# Designing a minibinder against threonine--tRNA ligase

The target was threonine--tRNA ligase from Bacteroidota.

Target sequence: MLEHYAGKFPLWISPLQVKILPISDKFMDYCKEILTQLNSKGIRAEIDDRSEKIGRKIRDTELAHIPYMFVVGEKEMNEKAVSLRIQGKGDQGSIPVSEIIADMKKSILERI

Starting binder sequence: SIYEKRLKKISSSIMMAAEQDDYEFFIDIILSEKRKFGGKLPKEYFRLILEKYIYFLKKKELQ

Every structure and effect described here was predicted, and none rests on a binding measurement.

## The first helix and the Phe25 site

Round 1 placed arginine instead of the binder's Lys9, and with this edit the target was predicted to be held more tightly. Lys9 had formed a backbone-to-backbone hydrogen bond with target Gly93, whereas Arg9 lay against target Asp91 and Gln92. The broad guanidinium group may have covered this polar strand better, although no salt bridge appeared. The variant became the baseline, the best design so far.

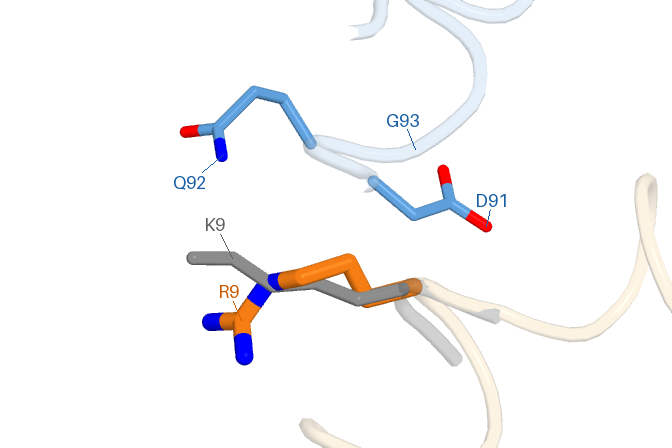
Arginine in place of Lys9, with the old side chain in gray, the new one in orange and target Asp91, Gln92 and Gly93 in blue. Only one of the repeated predictions is pictured each time, with dashes for its possible hydrogen bonds; the text follows the consensus of the predictions, so the two can differ.

Round 2, with tyrosine in place of the binder's Phe25, amounted to a large predicted setback. Phe25, in the second helix, had rested on target Ile54, Gly55, Ile58 and Arg85. The variant could not be placed reliably on the target, perhaps because this largely nonpolar site needed a close fit and could not accommodate a hydroxyl. Phe25 was kept.

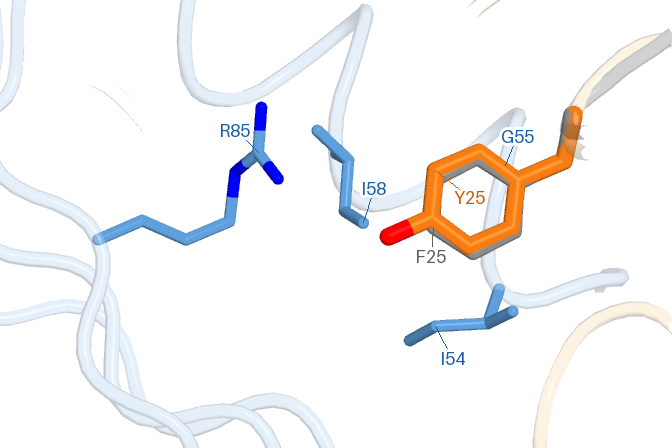
Tyrosine in place of Phe25, beside target Ile54, Gly55, Ile58 and Arg85.

In round 3, the predicted consequence of phenylalanine in place of the binder's Ile10 was greatly weakened binding. Ile10 had leaned against target Asp91, and the variant had no dependable bound arrangement. An aromatic ring may have been a poor match for the space beside that acidic residue. The baseline stood.

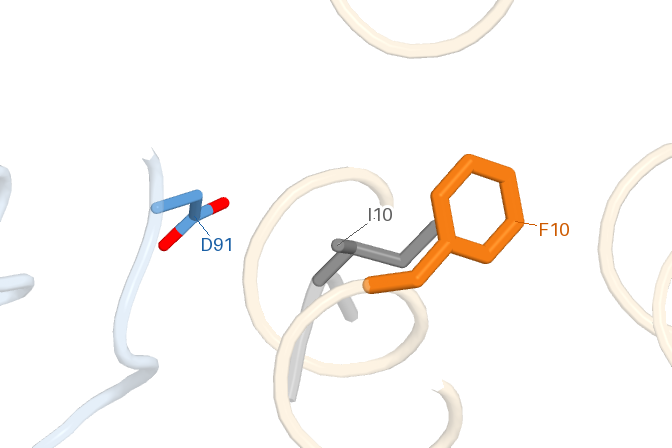
Phenylalanine in place of Ile10, overlaid on the earlier pose near target Asp91.

Round 4 combined glutamine in place of the binder's Arg9, proline in place of Ile10 and asparagine in place of Ser13, and the target was expected to be held far more weakly. Arg9 had contacted target Asp91 and Gln92, while Ile10 touched Asp91 and Ser13 hydrogen-bonded to it. The variant's position was uncertain. Proline tends to disrupt helices, but its effect could not be separated from the others, and all three edits were dropped.

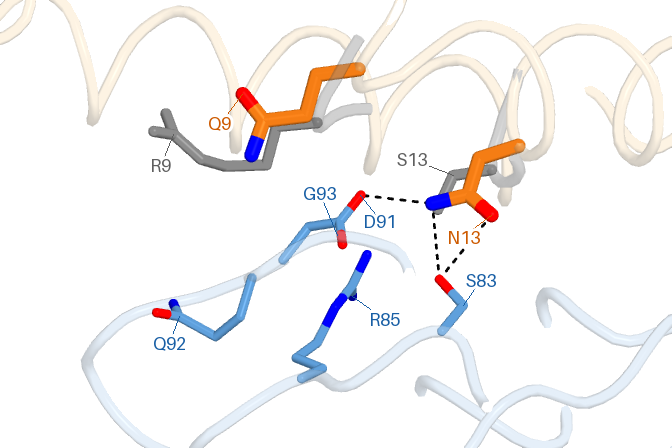
Glutamine in place of Arg9 and asparagine in place of Ser13, with target Ser83, Arg85, Asp91, Gln92 and Gly93.

## The connecting loop and the flanking helices

Round 5 introduced threonine in place of the binder's Ser12, glutamate in place of Gln20 and leucine in place of Asp21, together a major predicted setback. Ser12 had hydrogen-bonded to target Glu76, Gln20 to the backbone of target Ile23 and Ile54, and Asp21 had grazed target Lys53. No trustworthy complex emerged. Glutamate lacks glutamine's hydrogen-bond donor, which offered one possible explanation, but no edit was isolated and none was kept.

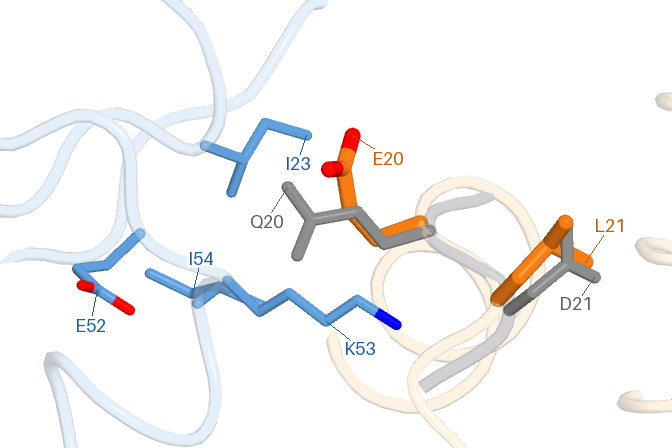
Glutamate in place of Gln20 and leucine in place of Asp21, near target Ile23, Glu52, Lys53 and Ile54.

In round 6, tyrosine in place of the binder's Ile10 and leucine in place of Asp22 sharply weakened predicted binding. Ile10 had adjoined target Asp91, while Asp22, in the loop, lay against target Lys53 and hydrogen-bonded to the backbone of Gly55. The variant's binding mode was unresolved. A leucine side chain cannot form that bond, and an aromatic residue at position 10 had already fared poorly, so either edit could have contributed. Both were discarded.

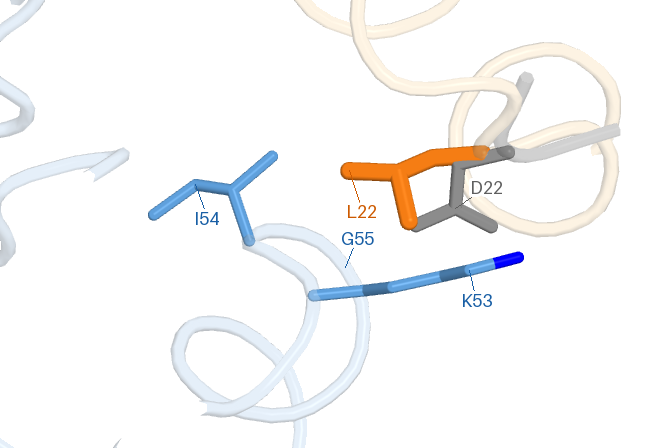
Leucine in place of Asp22, overlaid on the earlier pose with target Lys53, Ile54 and Gly55.

Round 7 tested aspartate in place of the binder's Ser13, which was predicted to leave the target much more loosely held. Ser13 had hydrogen-bonded to target Asp91. The variant yielded no reliable complex, plausibly because a small hydroxyl donor gave way to a larger group carrying the same charge as its partner. Ser13 remained.

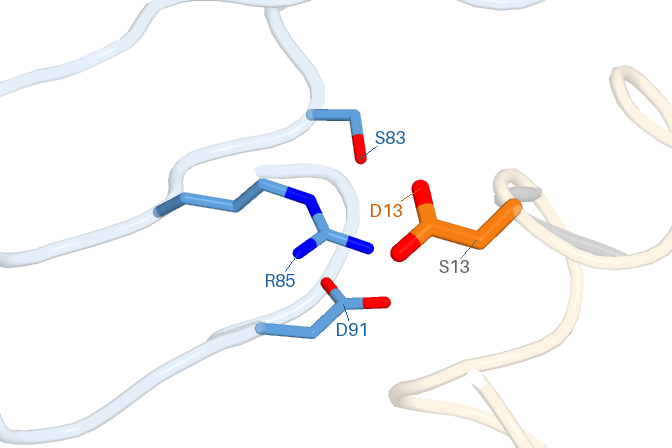
Aspartate in place of Ser13, overlaid on the earlier pose with target Ser83, Arg85 and Asp91.

For round 8, phenylalanine in place of the binder's Gln20, the computed result was a severe setback. Gln20 had both nestled against target Ile54 and hydrogen-bonded to the backbone of Ile23 and Ile54. The variant could not be positioned with confidence. The site probably depended on an amide that could both donate and accept hydrogen bonds, which neither phenylalanine nor the earlier glutamate supplied. Gln20 was retained.

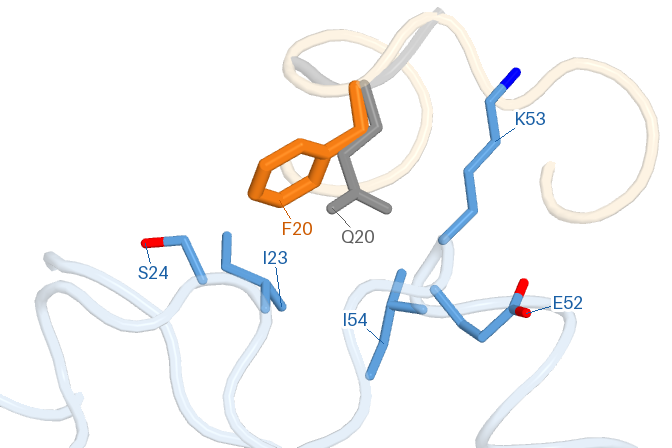
Phenylalanine in place of Gln20, overlaid on the earlier pose with target Ile23, Ser24, Glu52, Lys53 and Ile54.

Round 9 used asparagine in place of the binder's Ile10, threonine in place of Ser12 and leucine in place of Phe25, with much weaker binding as the expected consequence. The original residues had engaged target Asp91, Glu76 and the patch around Ile54 and Ile58, respectively. No credible arrangement was found for the variant. Leucine may have filled the patch less well than phenylalanine, but the cause stayed open and the baseline was unchanged.

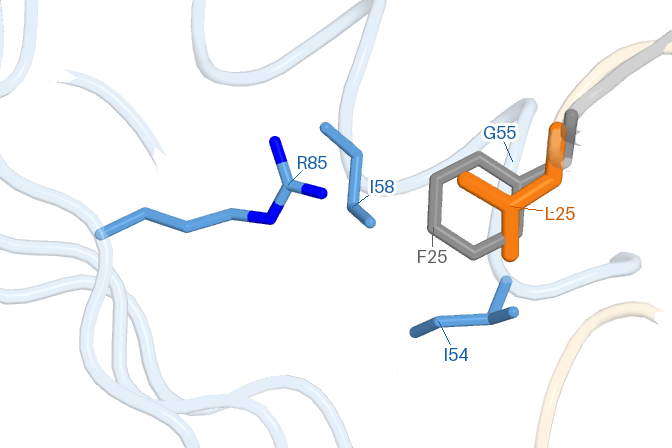
Leucine in place of Phe25, overlaid on the earlier pose with target Ile54, Gly55, Ile58 and Arg85.

## The second helix and its charged partners

Round 10 put glutamate in place of the binder's Ser32, and the target was predicted to be gripped more firmly. Ser32 had made no persistent contact with the target, whereas Glu32 formed a salt bridge with target Arg85. The longer, negatively charged side chain apparently reached a partner that serine could not. This variant became the baseline.

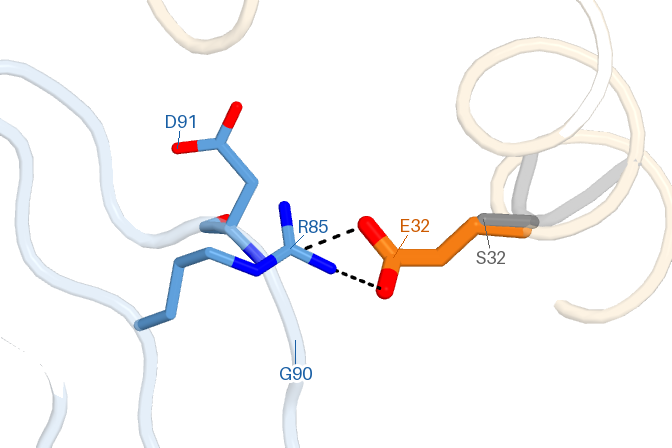
Glutamate in place of Ser32, with target Arg85, Gly90 and Asp91.

Round 11 brought phenylalanine in place of the binder's Met16, leucine in place of Phe25 and threonine in place of Asp28, in sum a large modelled setback. Met16 had sat against target Ile23 and Val71, Phe25 had covered Ile54, Gly55 and Ile58, and Asp28 had formed a salt bridge with Arg59. The variant lacked a well-defined placement. Reshaped hydrophobic contacts or the lost charge could each have been responsible, and none of the edits was carried forward.

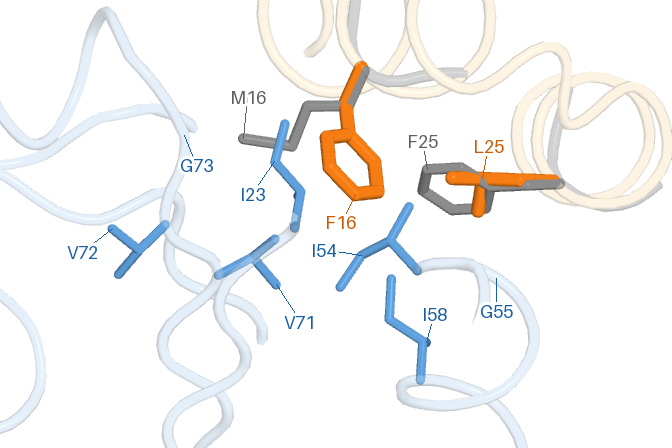
Phenylalanine in place of Met16 and leucine in place of Phe25, overlaid on the earlier pose with target Ile23, Ile54, Gly55, Ile58 and Val71.

In round 12, the consequence of threonine in place of the binder's Ser12 and arginine in place of Glu32 was a steep fall in predicted binding. Ser12 had bonded to target Glu76 and Glu32 had paired with target Arg85. The complex could no longer be modelled reliably. Arg32 might have repelled Arg85, but Thr12 had also appeared in two earlier poor variants, so neither could be singled out. Both were set aside.

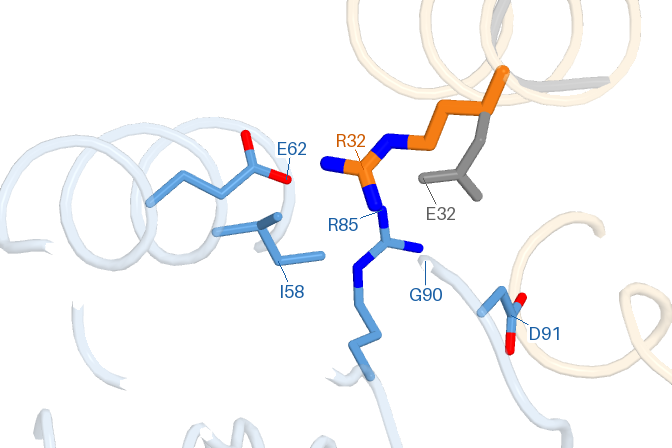
Arginine in place of Glu32, overlaid on the earlier pose with target Ile58, Glu62, Arg85, Gly90 and Asp91.

## The polar rim and positions away from the interface

Round 13 paired arginine in place of the binder's Met15 with leucine in place of Phe37, and the target was expected to be held more tightly. Met15 had by then only brushed target Lys75, while Arg15 lay along it and formed a salt bridge with Glu76. Position 37 had no lasting target contact with either residue. The new charge pair was a plausible explanation, although the edits were not tested separately. Both entered the baseline.

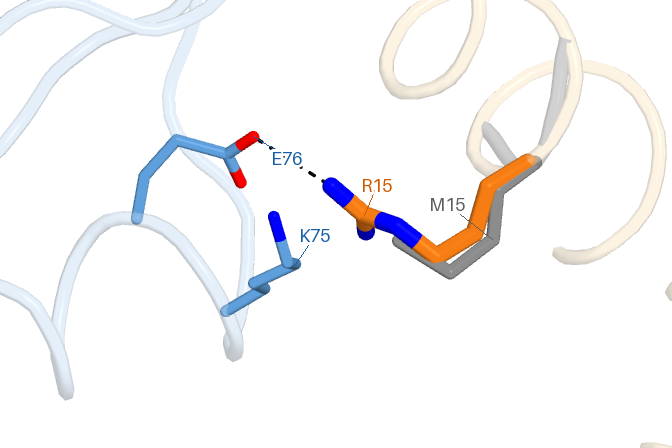
Arginine in place of Met15, beside target Lys75 and Glu76.

Round 14, with methionine in place of the binder's Arg9, lysine in place of Ile10 and asparagine in place of Asp22, was a major predicted setback. In this baseline Arg9 contacted target Gln92, Ile10 only skimmed Asp91, and Asp22 engaged Lys53 and the Gly55 backbone. The variant's placement was uncertain. Asparagine may have accepted the backbone hydrogen bond less well than aspartate, but the other edits could also have mattered. The baseline was kept.

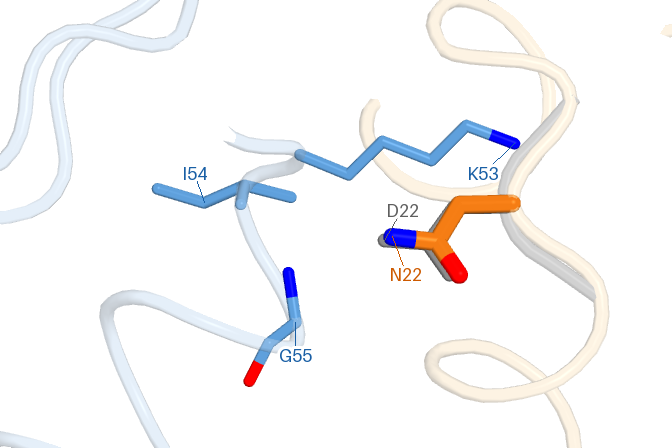
Asparagine in place of Asp22, overlaid on the earlier pose with target Lys53, Ile54 and Gly55.

In round 15, leucine in place of the binder's Ile49 weakened predicted binding. Neither residue at this third-helix position made sustained contact with the target, so the contacts did not explain the result. Ile49 stayed.

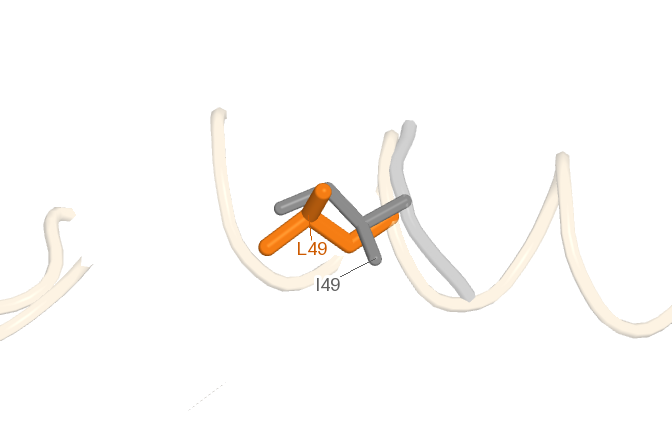
Leucine in place of Ile49, with no target residue close enough to be drawn.

Round 16 tried aspartate in place of the binder's Ser12, and the predicted hold on the target was far weaker. Ser12 had hydrogen-bonded to target Glu76. Asp12 lay against target Lys75 and formed a salt bridge with it, but also brought a negative charge close to Glu76. Elsewhere, the binder's Met16 lost contact with target Val72, and its Asp21 lost a backbone hydrogen bond to target Lys53. Repulsion and these losses apparently outweighed the new salt bridge, and the edit was rejected.

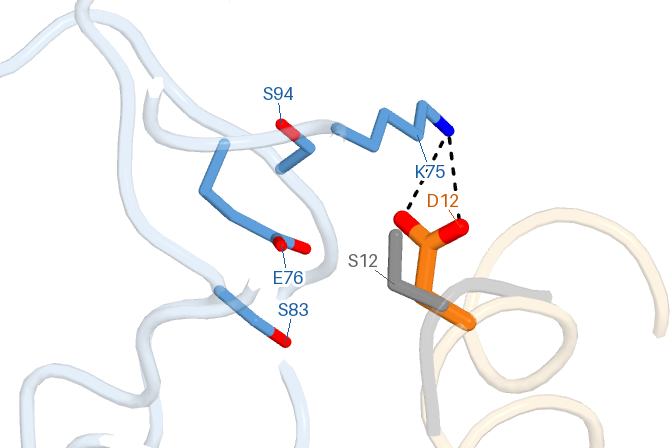
Aspartate in place of Ser12, with target Lys75, Glu76, Ser83 and Ser94.

Round 17 combined tyrosine in place of the binder's Arg9, tyrosine in place of Asp22 and serine in place of Glu32, giving a large computed setback. Arg9 had touched target Gln92, Asp22 had engaged Lys53 and Gly55, and Glu32 had bonded to Arg85 and the Asp91 backbone. No dependable complex was obtained. Earlier baselines had been placed on the target with Ser32, so the reversion alone seemed unlikely to explain so large a loss. None of the edits was adopted.

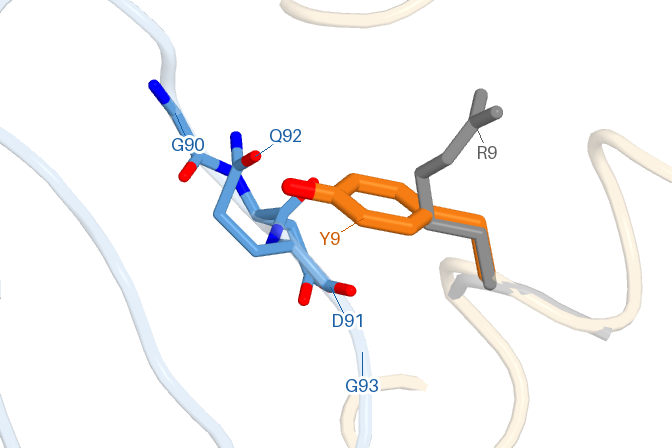
Tyrosine in place of Arg9, overlaid on the earlier pose with target Gly90, Asp91, Gln92 and Gly93.

In round 18, the predicted consequence of lysine in place of the binder's Glu51, phenylalanine in place of Tyr53 and alanine in place of Glu61 was strengthened binding. These third-helix positions had no regular contact with the target before or after, leaving the gain unexplained by the interface. All three edits were kept, with none individually credited.

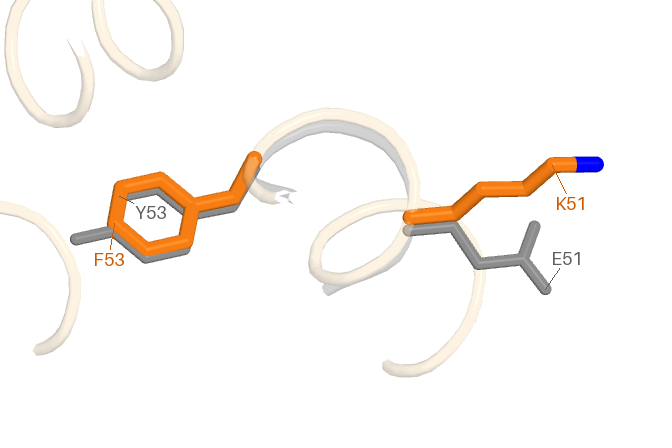
Lysine in place of Glu51 and phenylalanine in place of Tyr53, with no target residue close enough to be drawn.

## The assembled interface

The round 18 variant was the best overall, with a confidently modelled interface and far better predicted binding than the starting design. It carried Arg9, Arg15, Glu32, Leu37, Lys51, Phe53 and Ala61.

Final binder sequence: SIYEKRLKRISSSIRMAAEQDDYEFFIDIILEEKRKLGGKLPKEYFRLILKKFIYFLKKKALQ

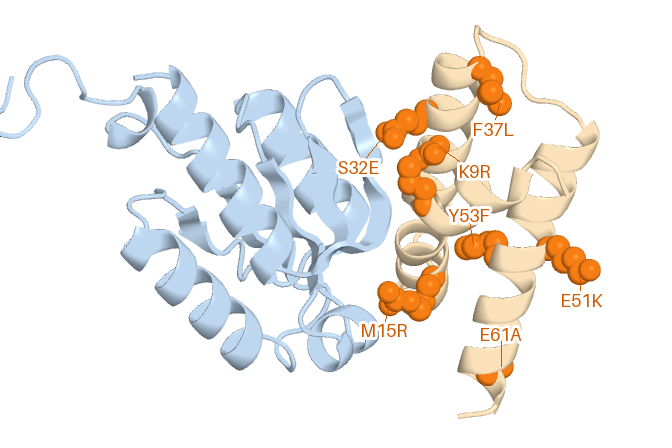
The whole final complex, with the target in pale blue, the binder in pale orange and side chains that differ from the start as orange spheres.

The predictions favored a closely fitted hydrophobic center, with the binder's Phe25 over target Ile54, Gly55 and Ile58, and its Met16 against target Ile23, Val71 and Val72. Beside this center, they favored side chains that could hydrogen-bond to the target backbone: Gln20 for target Ile23 and Ile54, and Asp22 for target Gly55. Small, neutral hydroxyl groups suited positions 12 and 13, facing target Glu76 and Asp91.

At the rim, the predictions favored complementary charges. The binder's Glu24 and Asp28 paired with target Arg59, its Glu32 with target Arg85, and its Arg15 with target Glu76. The binder's Arg9 covered target Asp91 and Gln92, and its Lys36 hydrogen-bonded to the Asp91 backbone. Support for Arg15, Met16, Asp22 and Asp28 came only from contacts and combined edits, and Glu24 and Lys36 were never varied.

The clearest things to avoid, according to the predictions, were aspartate at binder positions 12 or 13, phenylalanine at positions 10 or 20, and even the added hydroxyl of tyrosine at position 25. A new salt bridge was favored where it extended the interface, but not where it displaced an existing hydrogen bond and brought like charges together.